# Sequence changes in a nanobody against the ribonuclease P protein component of Candidatus Curtissbacteria

Target, ribonuclease P protein component (possibly one domain of it): MLPSKSRLKTSFFRSESKKYKKRVWGKNIVLSFEKGSGQLKAGVVVSKKIAALATRRNRIKRMIYESLRGYQDKLNGDLVIIVKEDLADLKKAEVEKILQPLLKKLI
Starting nanobody, 113 residues: EVQLVESGGGVVQPGGSLRLSCVASRIDYDLDFVAWYRQTPGNQRDWLATILVDDTKDYADSVKGRFTVSRDNAKNTVYLQMNSLRPEDTALYYCRDRLYDYWGQGTLVTVSS

Backbone model:
Amino acid sequence: MLPSKSRLKTSFFRSESKKYKKRVWGKNIVLSFEKGSGQLKAGVVVSKKIAALATRRNRIKRMIYESLRGYQDKLNGDLVIIVKEDLADLKKAEVEKILQPLLKKLI
Amino acid sequence: EVQLVESGGGVVQPGGSLRLSCVASRIDYDLDFVAWYRQTPGNQRDWLATILVDDTKDYADSVKGRFTVSRDNAKNTVYLQMNSLRPEDTALYYCRDRLYDYWGQGTLVTVSS
């Protein structure tokens, strides 16, 4: 699982981005990456429209953060992950299969 | 192509309130990552507030406690509620979609006695 120190802080949302941006649109997930000099920081966004129950939203977030393990040394910058479909019934391995091709486009 | 459209600006006395709205020009466009900014003549745009599709919110210190960002997903609209307005809040107010870097044209707020 991606460590809490590698998760985006609210301060990320404060400033105008001056960095290179890369966006990847998947069927279930949108990635927005802003390249920077620091280690990867990631935030996962799951709305109540996608999953009404908080337990489902938290499960989706956990599976995605677990799938980011190993990218801390491969990506430098800030990554916003917006979930477009309820993934809570999937297994972790299935979420990884969805996410890995999208993440590779950022490297 | 998508345009964002701000509305709700106007003239108000100090201490008054206004609510700004931000909509997309396309009905099928999701407002997932929206921020509000303001600009005075000769200055850069100042960030004010951000709202994400999961209702995550953050505010600049200068407006925290006075401004509230919110969303109505049924109307595909993001709002900026501005209370306790001061003359220094006079500016052109913009919304921005940070995923695609779309900006609106701005709506003018004037706070004057």

The target is the protein part of ribonuclease P, the enzyme that trims the 5' ends of precursor tRNAs. Both the complexes and the effects on binding described here are computed from models, and none has been tested by experiment. Residues are numbered sequentially along each chain, not by an antibody scheme.

The site on the target combines a helix (Thr10, Phe12, Phe13, Arg14, Glu16), neighbouring strands (Arg23, Trp25, Val45, Val80, Ile82) and loops (Lys21, Ser47, Lys84). It is greasy in the middle and largely basic around it. In the starting nanobody, CDR1 places Phe33 on Phe12, Phe13 and Val80, while Asp30 and Asp32 form salt bridges with Lys84. In CDR2, Leu52 rests on Phe13 and Val45, and Asp58 pairs with Arg14. In CDR3, Arg96 pairs with Glu16, Arg98 with Glu34 and Asp101 with Arg23, while Leu99 covers Ile82 and Tyr100 sits against Trp25. This is the first working design.

1. The first candidate carries Leu52Met in CDR2, and the change is predicted to impair binding. Leu52 lies against the target's Phe13 and Val45. With Met52 the model gives no reliable placement of the nanobody, so no new contacts can be read. Both side chains are nonpolar and similar in size, and the old contacts do not explain the loss. The working design is unchanged.

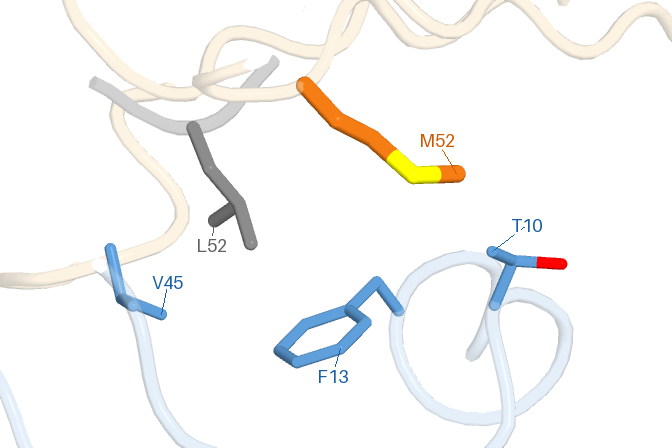
Close-up of Leu52Met, with the old side chain in gray, the new one in orange and target residues Thr10, Phe13 and Val45 in blue. These views use one predicted model apiece and draw its polar contacts as dashes; the text counts only contacts that most of the models share.

2. This candidate joins two CDR2 changes, Leu52Tyr + Val53His. Predicted affinity is much lower. Leu52 covers Phe13 and Val45, and Val53 touches Ser47; neither replacement settles into a dependable modelled position. Two larger, more polar side chains may fit poorly where compact nonpolar ones sat, but the pair cannot be separated. The working design stays as it was.

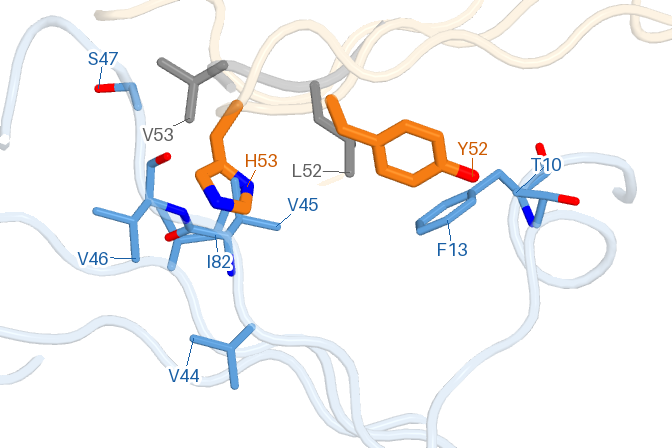
Close-up of Leu52Tyr + Val53His, laid onto the earlier design's pose, with target residues including Phe13, Val45 and Ser47.

3. Asp30Tyr in CDR1 is combined with Arg98Ile in CDR3, and the candidate is predicted to be strongly deleterious. Asp30 forms a salt bridge with the target's Lys84. The Arg98 side chain pairs with Glu34 and hydrogen-bonds to the backbone of Phe13 and Ser15. Neither new residue can carry the charge it replaces, a likely cost, though the complex is not modelled reliably and the two effects remain mixed. The candidate is set aside.

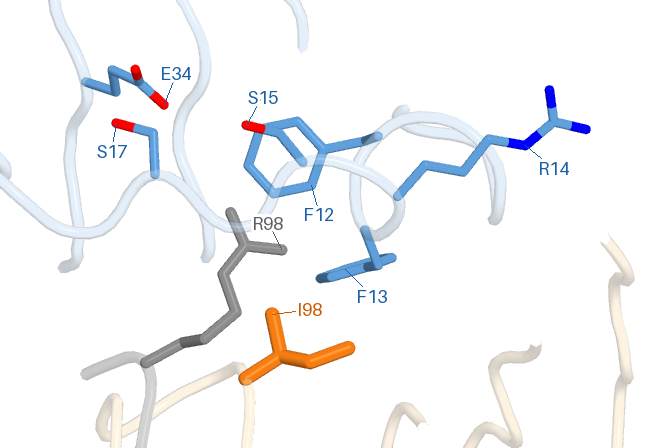
Close-up of Arg98Ile, with target residues Phe12, Phe13, Arg14, Ser15, Ser17 and Glu34.

4. The next change is Asp58Phe, in CDR2, and it is predicted to improve binding. Asp58 touches Thr10 and forms a salt bridge with Arg14. Phe58 gives up that charge pair and instead covers Leu8, Thr10 and Phe13. Elsewhere, Trp47 loses its hydrogen bond to the Phe13 backbone and Arg96 its salt bridge with Glu16, so the gain comes despite some losses. Nonpolar aromatic contact probably outweighs the lost charge pair here. Asp58Phe is carried forward.

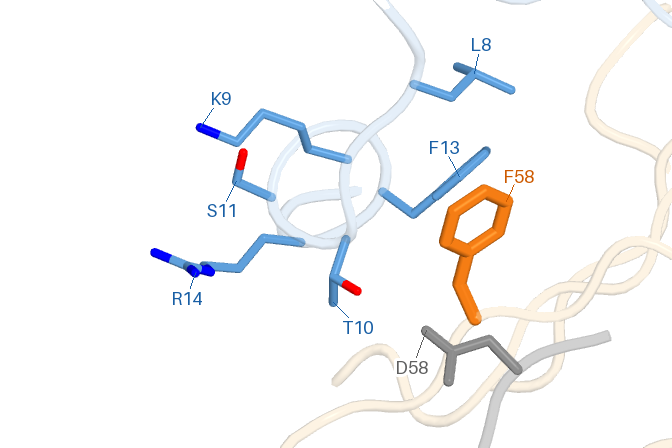
Close-up of Asp58Phe, with target residues Leu8, Lys9, Thr10, Ser11, Phe13 and Arg14.

5. Phe33Trp alters CDR1 at the centre of the interface, and predicted affinity is higher. In the working design Phe33 lies against Phe13, Val80 and Ile82; Trp33 covers Phe12, Phe13 and Val80. The salt bridge between Arg96 and Glu16 also returns. A larger aromatic surface plausibly suits this phenylalanine-rich patch. Trp33 joins Phe58 in the working design.

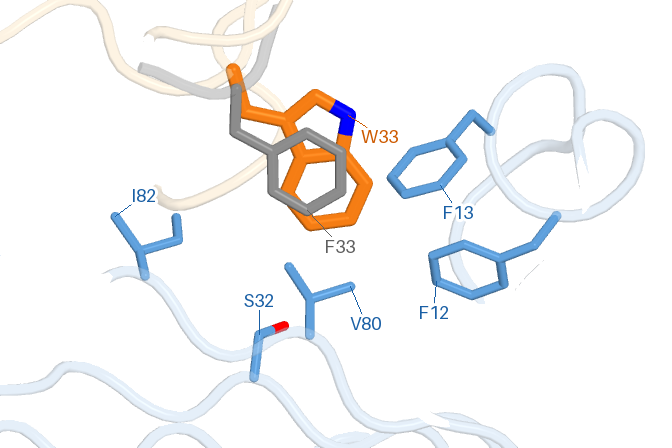
Close-up of Phe33Trp, with target residues Phe12, Phe13, Ser32, Val80 and Ile82.

6. Tyr59Gln is made at the edge of CDR2 and is predicted to be neutral. Tyr59 makes only marginal contact with the target's Arg14, and so does Gln59. The model also loses the salt bridge between Asp101 and Arg23, with no visible penalty overall. A residue so peripheral probably has little to contribute either way. The working design keeps Tyr59.

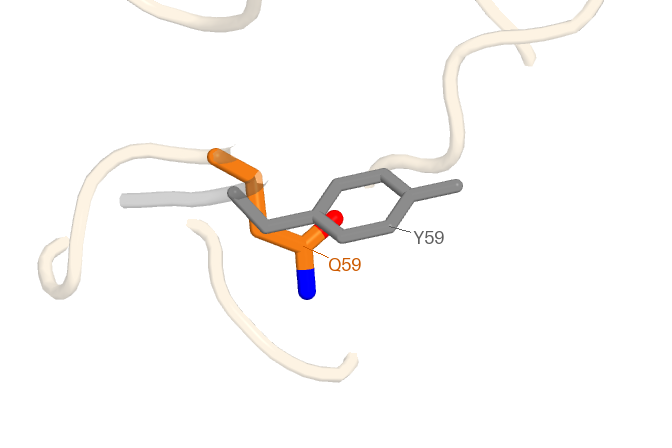
Close-up of Tyr59Gln, where no target residue is close enough to be drawn.

7. In CDR3, Asp101Ala is predicted to impair binding severely. Asp101 forms salt bridges with the target's Lys21 and Arg23. Alanine has no charge with which to answer either one, and the nanobody no longer has a trustworthy modelled placement. Losing an acid opposite two basic residues is the likeliest reason. Asp101 stays.

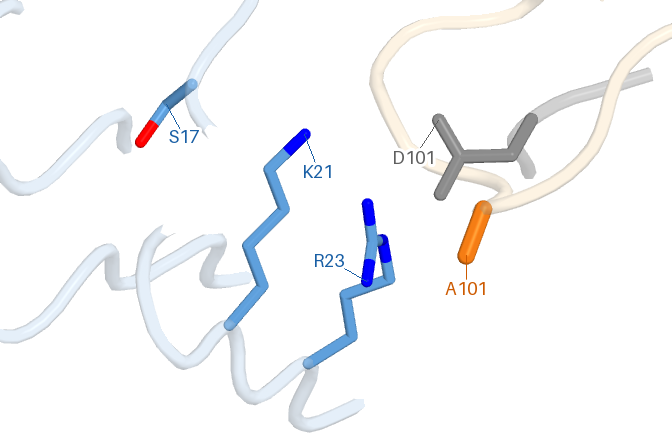
Close-up of Asp101Ala, with target residues Ser17, Lys21 and Arg23.

8. Here Phe58Leu in CDR2 is paired with Asp101Glu in CDR3. The candidate is predicted to be strongly deleterious. Phe58 covers Thr10 and Phe13, and Asp101 pairs with Lys21 and Arg23. Leucine stays nonpolar but loses the aromatic ring; glutamate keeps the charge but is longer. Either could be at fault, and no dependable pose is available to decide between them. Neither change is kept.

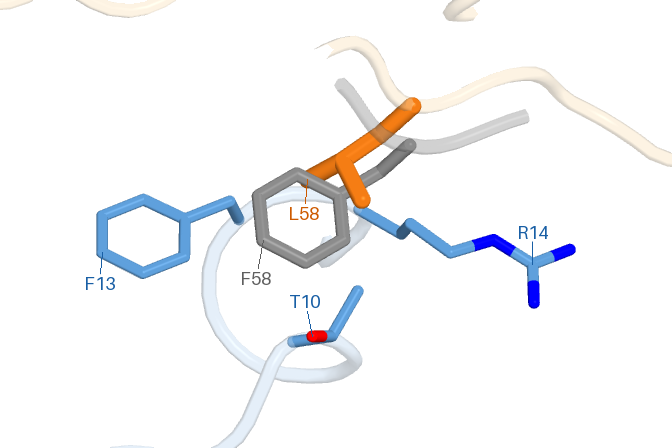
Close-up of Phe58Leu, with target residues Thr10, Phe13 and Arg14.

9. Asp54Phe, again in CDR2, lowers predicted affinity by a large margin. Asp54 rests against Val45, a contact that might seem to invite a greasier residue. Phe54, however, yields no reliable complex. Lysines lie nearby on the target, so the loss of a negative charge may matter more than added nonpolar surface. The working design retains Asp54.

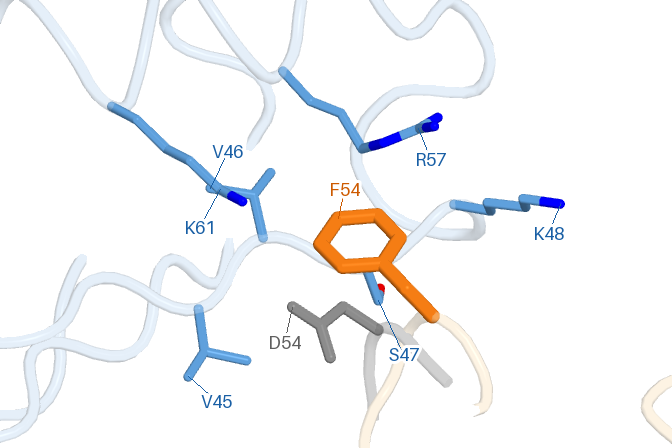
Close-up of Asp54Phe, with target residues including Val45, Ser47, Lys48 and Lys61.

10. Asp32Thr in CDR1 and Leu52Pro in CDR2 are tried together, and the result is predicted to be far worse for binding. Asp32 touches Ile82 and forms a salt bridge with Lys84, while Leu52 covers Phe13 and Val45. Threonine cannot keep the charge pair, and proline is more rigid than leucine. Either may contribute, but the modelled pose is too uncertain to show which. The candidate is dropped.

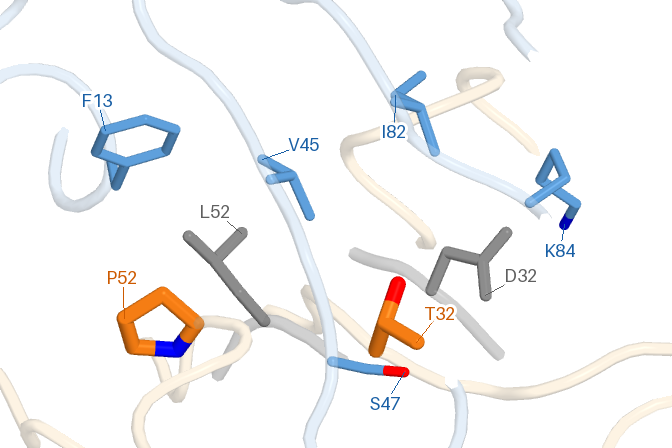
Close-up of Leu52Pro + Asp32Thr, with target residues Phe13, Val45, Ser47, Ile82 and Lys84.

11. Phe58Ile returns to position 58 with a branched, non-aromatic side chain, and it is predicted to be strongly deleterious. Ile58 still touches Thr10 and Phe13, the same two residues as Phe58. The model does lose the salt bridge between Arg98 and Glu34. Since the local contacts look alike, the missing aromatic ring is a reasonable but unproven explanation. Phe58 remains.

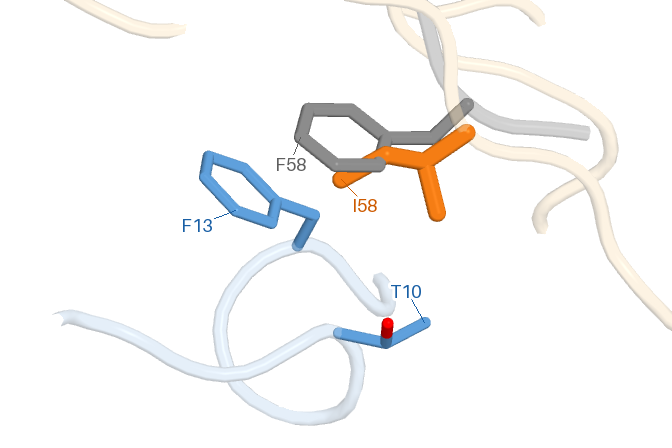
Close-up of Phe58Ile, with target residues Thr10 and Phe13.

12. Phe58Tyr keeps the ring and adds a hydroxyl group. Predicted affinity is essentially unchanged. Tyr58 lies against Thr10 and Phe13 just as Phe58 does, and no other contact shifts. The hydroxyl appears to be tolerated without adding anything. With no advantage to carry forward, the working design keeps Phe58.

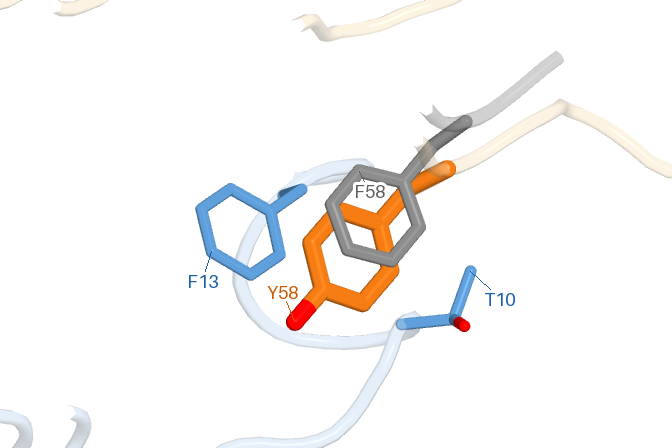
Close-up of Phe58Tyr, with target residues Thr10 and Phe13.

13. Leu52Met + Tyr59Gln combines two CDR2 changes already seen singly, and together they are predicted to be beneficial. Met52 keeps its contact with Val45 but loses the one with Phe13, Gln59 only grazes Thr10, and Trp47 gains contact with Thr10. Tyr59Gln alone is neutral in this same working design, so Met52 or the combination probably matters. Leu52Met alone impairs predicted binding in the starting design, which suggests that its effect depends on its surroundings. Both changes are carried forward.

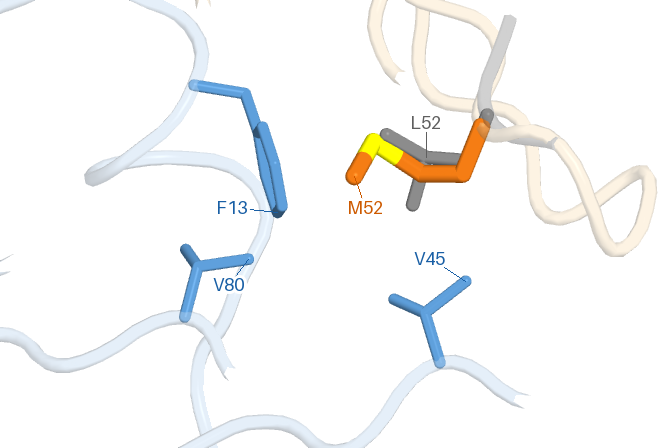
Close-up of Leu52Met, with target residues Phe13, Val45 and Val80.

14. Two CDR3 changes come next, Arg98Gln + Tyr100Arg, and the candidate is predicted to be strongly deleterious. The Arg98 side chain forms salt bridges with Glu16 and Glu34 and hydrogen-bonds to the Ser15 backbone; Tyr100 lies against Trp25. Glutamine removes a useful charge, while Arg100 adds a positive one beside a basic target. Either could hurt, and the complex cannot be placed with confidence. The working design is unaltered.

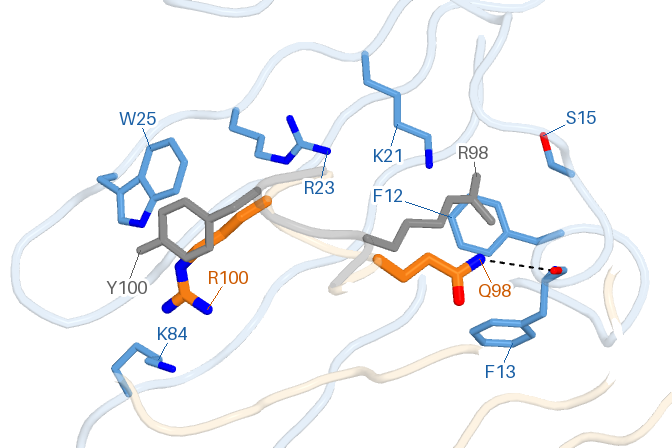
Close-up of Arg98Gln + Tyr100Arg, with target residues including Ser15, Arg23 and Trp25.

15. Asp54Val puts a small nonpolar residue at position 54, and it is predicted to impair binding severely. Asp54 touches Val45, yet valine gives no dependable pose, as phenylalanine did not. Two nonpolar residues of different size both fail in prediction, which fits a need for the acid's charge or polarity near the target's lysines. Asp54 stays in place.

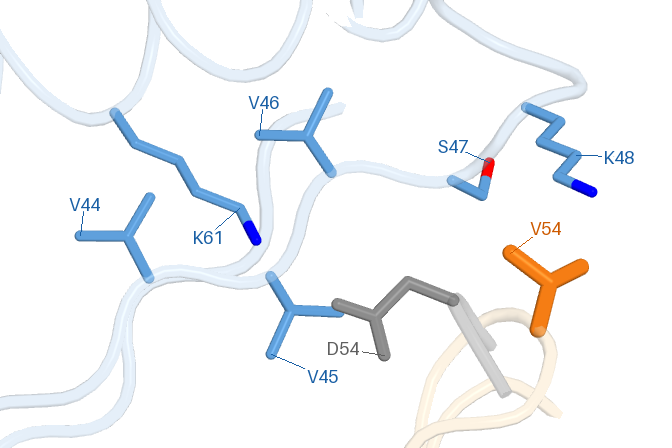
Close-up of Asp54Val, laid onto the earlier design's pose, with target residues including Val45, Lys48 and Lys61.

16. Trp33Asn in CDR1 is joined to Leu99Gln in CDR3. Predicted affinity is far lower. Trp33 covers Phe12, Phe13 and Val80, while Leu99 lies on Trp25, Val30 and Ile82 and hydrogen-bonds to Arg23 through its backbone. Both replacements are polar, a poor match for so nonpolar a surface, although their separate shares are unknown and no firm pose emerges. Trp33 and Leu99 are retained.

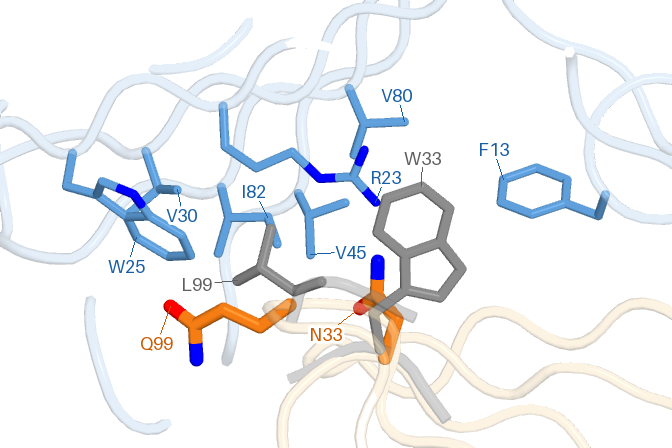
Close-up of Leu99Gln + Trp33Asn, laid onto the earlier design's pose, with target residues including Phe13, Trp25, Val80 and Ile82.

17. Thr50Ser + Arg98Pro changes CDR2 and CDR3 at once and is predicted to be strongly deleterious. Ser50 has only slight contact with Phe13, which Thr50 covers. Pro98 keeps the backbone hydrogen bond to Arg23 but loses the arginine's salt bridges with Glu16 and Glu34. The bonds from Asp30 to Lys84 and from Arg96 to Glu16 also disappear. Lost charge pairing is a plausible cause, but the two changes are not separated. Neither is adopted.

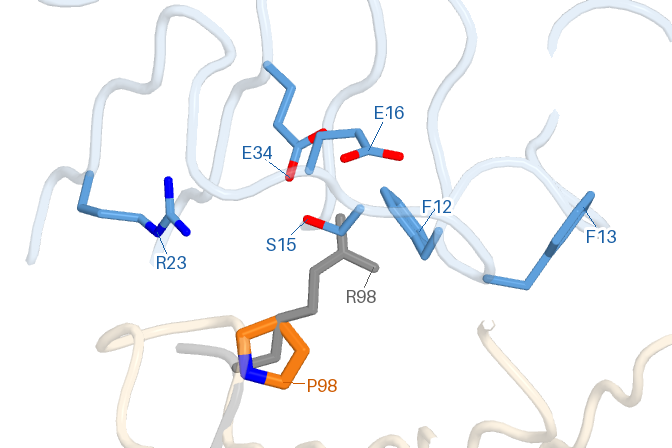
Close-up of Arg98Pro, with target residues including Phe13, Ser15, Glu16, Arg23 and Glu34.

18. Arg98Gly + Tyr100Gln alters the same two CDR3 positions as candidate 14, and this pair is predicted to improve binding. Gly98 gives up the arginine's salt bridges but keeps the backbone hydrogen bond to Arg23, and Gln100 still lies against Trp25. Trp33 gains contact with Glu16 and Lys21, and Tyr37 hydrogen-bonds to Ser17. The very small glycine may leave room for these new contacts, though the pair shares the credit. Both changes enter the working design.

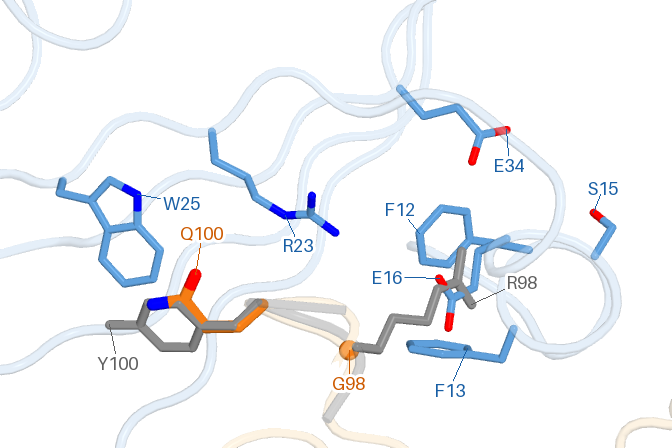
Close-up of Arg98Gly + Tyr100Gln, with target residues including Phe13, Glu16, Arg23, Trp25 and Glu34.

The best design overall is candidate 18, which carries Phe33Trp, Leu52Met, Asp58Phe, Tyr59Gln, Arg98Gly and Tyr100Gln. Its predicted affinity is far higher than that of the starting nanobody, and its interface is modelled with confidence.

Final nanobody: EVQLVESGGGVVQPGGSLRLSCVASRIDYDLDWVAWYRQTPGNQRDWLATIMVDDTKFQADSVKGRFTVSRDNAKNTVYLQMNSLRPEDTALYYCRDGLQDYWGQGTLVTVSS

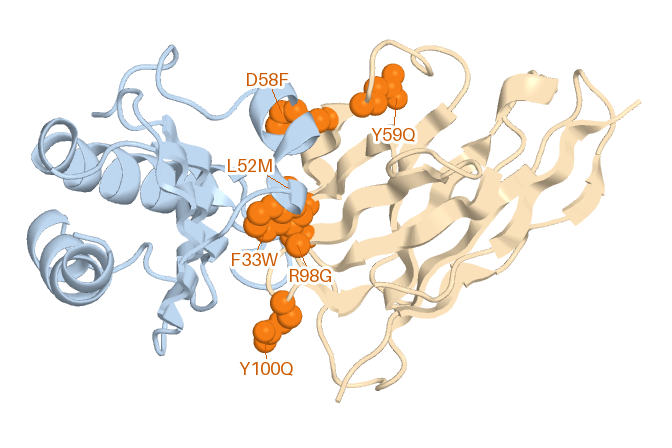
The whole final complex, with the target in pale blue, the binder in pale orange and the side chains that differ from the start as orange spheres.

What this target wants, as far as the predictions go, is an aromatic and nonpolar centre ringed by well-placed acids. At the centre, the predictions favor tryptophan over phenylalanine at binder position 33, against the target's Phe12, Phe13 and Val80. Position 58 favors an aromatic ring over Thr10 and Phe13: phenylalanine and tyrosine are about equal, aspartate is weaker, and isoleucine is much worse. Leucine there also does badly, but only alongside a change at 101.

The acids deserve protection. Asp101 faces Lys21 and Arg23, and its loss to alanine is predicted to be costly. Asp54 should not become phenylalanine or valine; in the final model it pairs with Lys61. Asp30 and Asp32 both pair with Lys84, and replacing either appears unwise, although each was changed only together with another residue.

Other positions call for more caution. Methionine at 52 is unfavorable in the starting design but part of a favorable pair later, so its value seems to depend on context. At 98, glycine succeeds alongside Gln100, whereas isoleucine, glutamine and proline all appear in failing pairs; the arginine's salt bridges are therefore not indispensable. At 100, glutamine is acceptable in that same pair, while arginine occurs only in a failing one. Leu99 is best left nonpolar on Ile82, though this too rests on a paired change. Position 59 matters little by itself. The things to avoid are polar residues in the greasy centre, nonpolar residues in place of the acids, and the assumption that matching contacts mean matching affinity.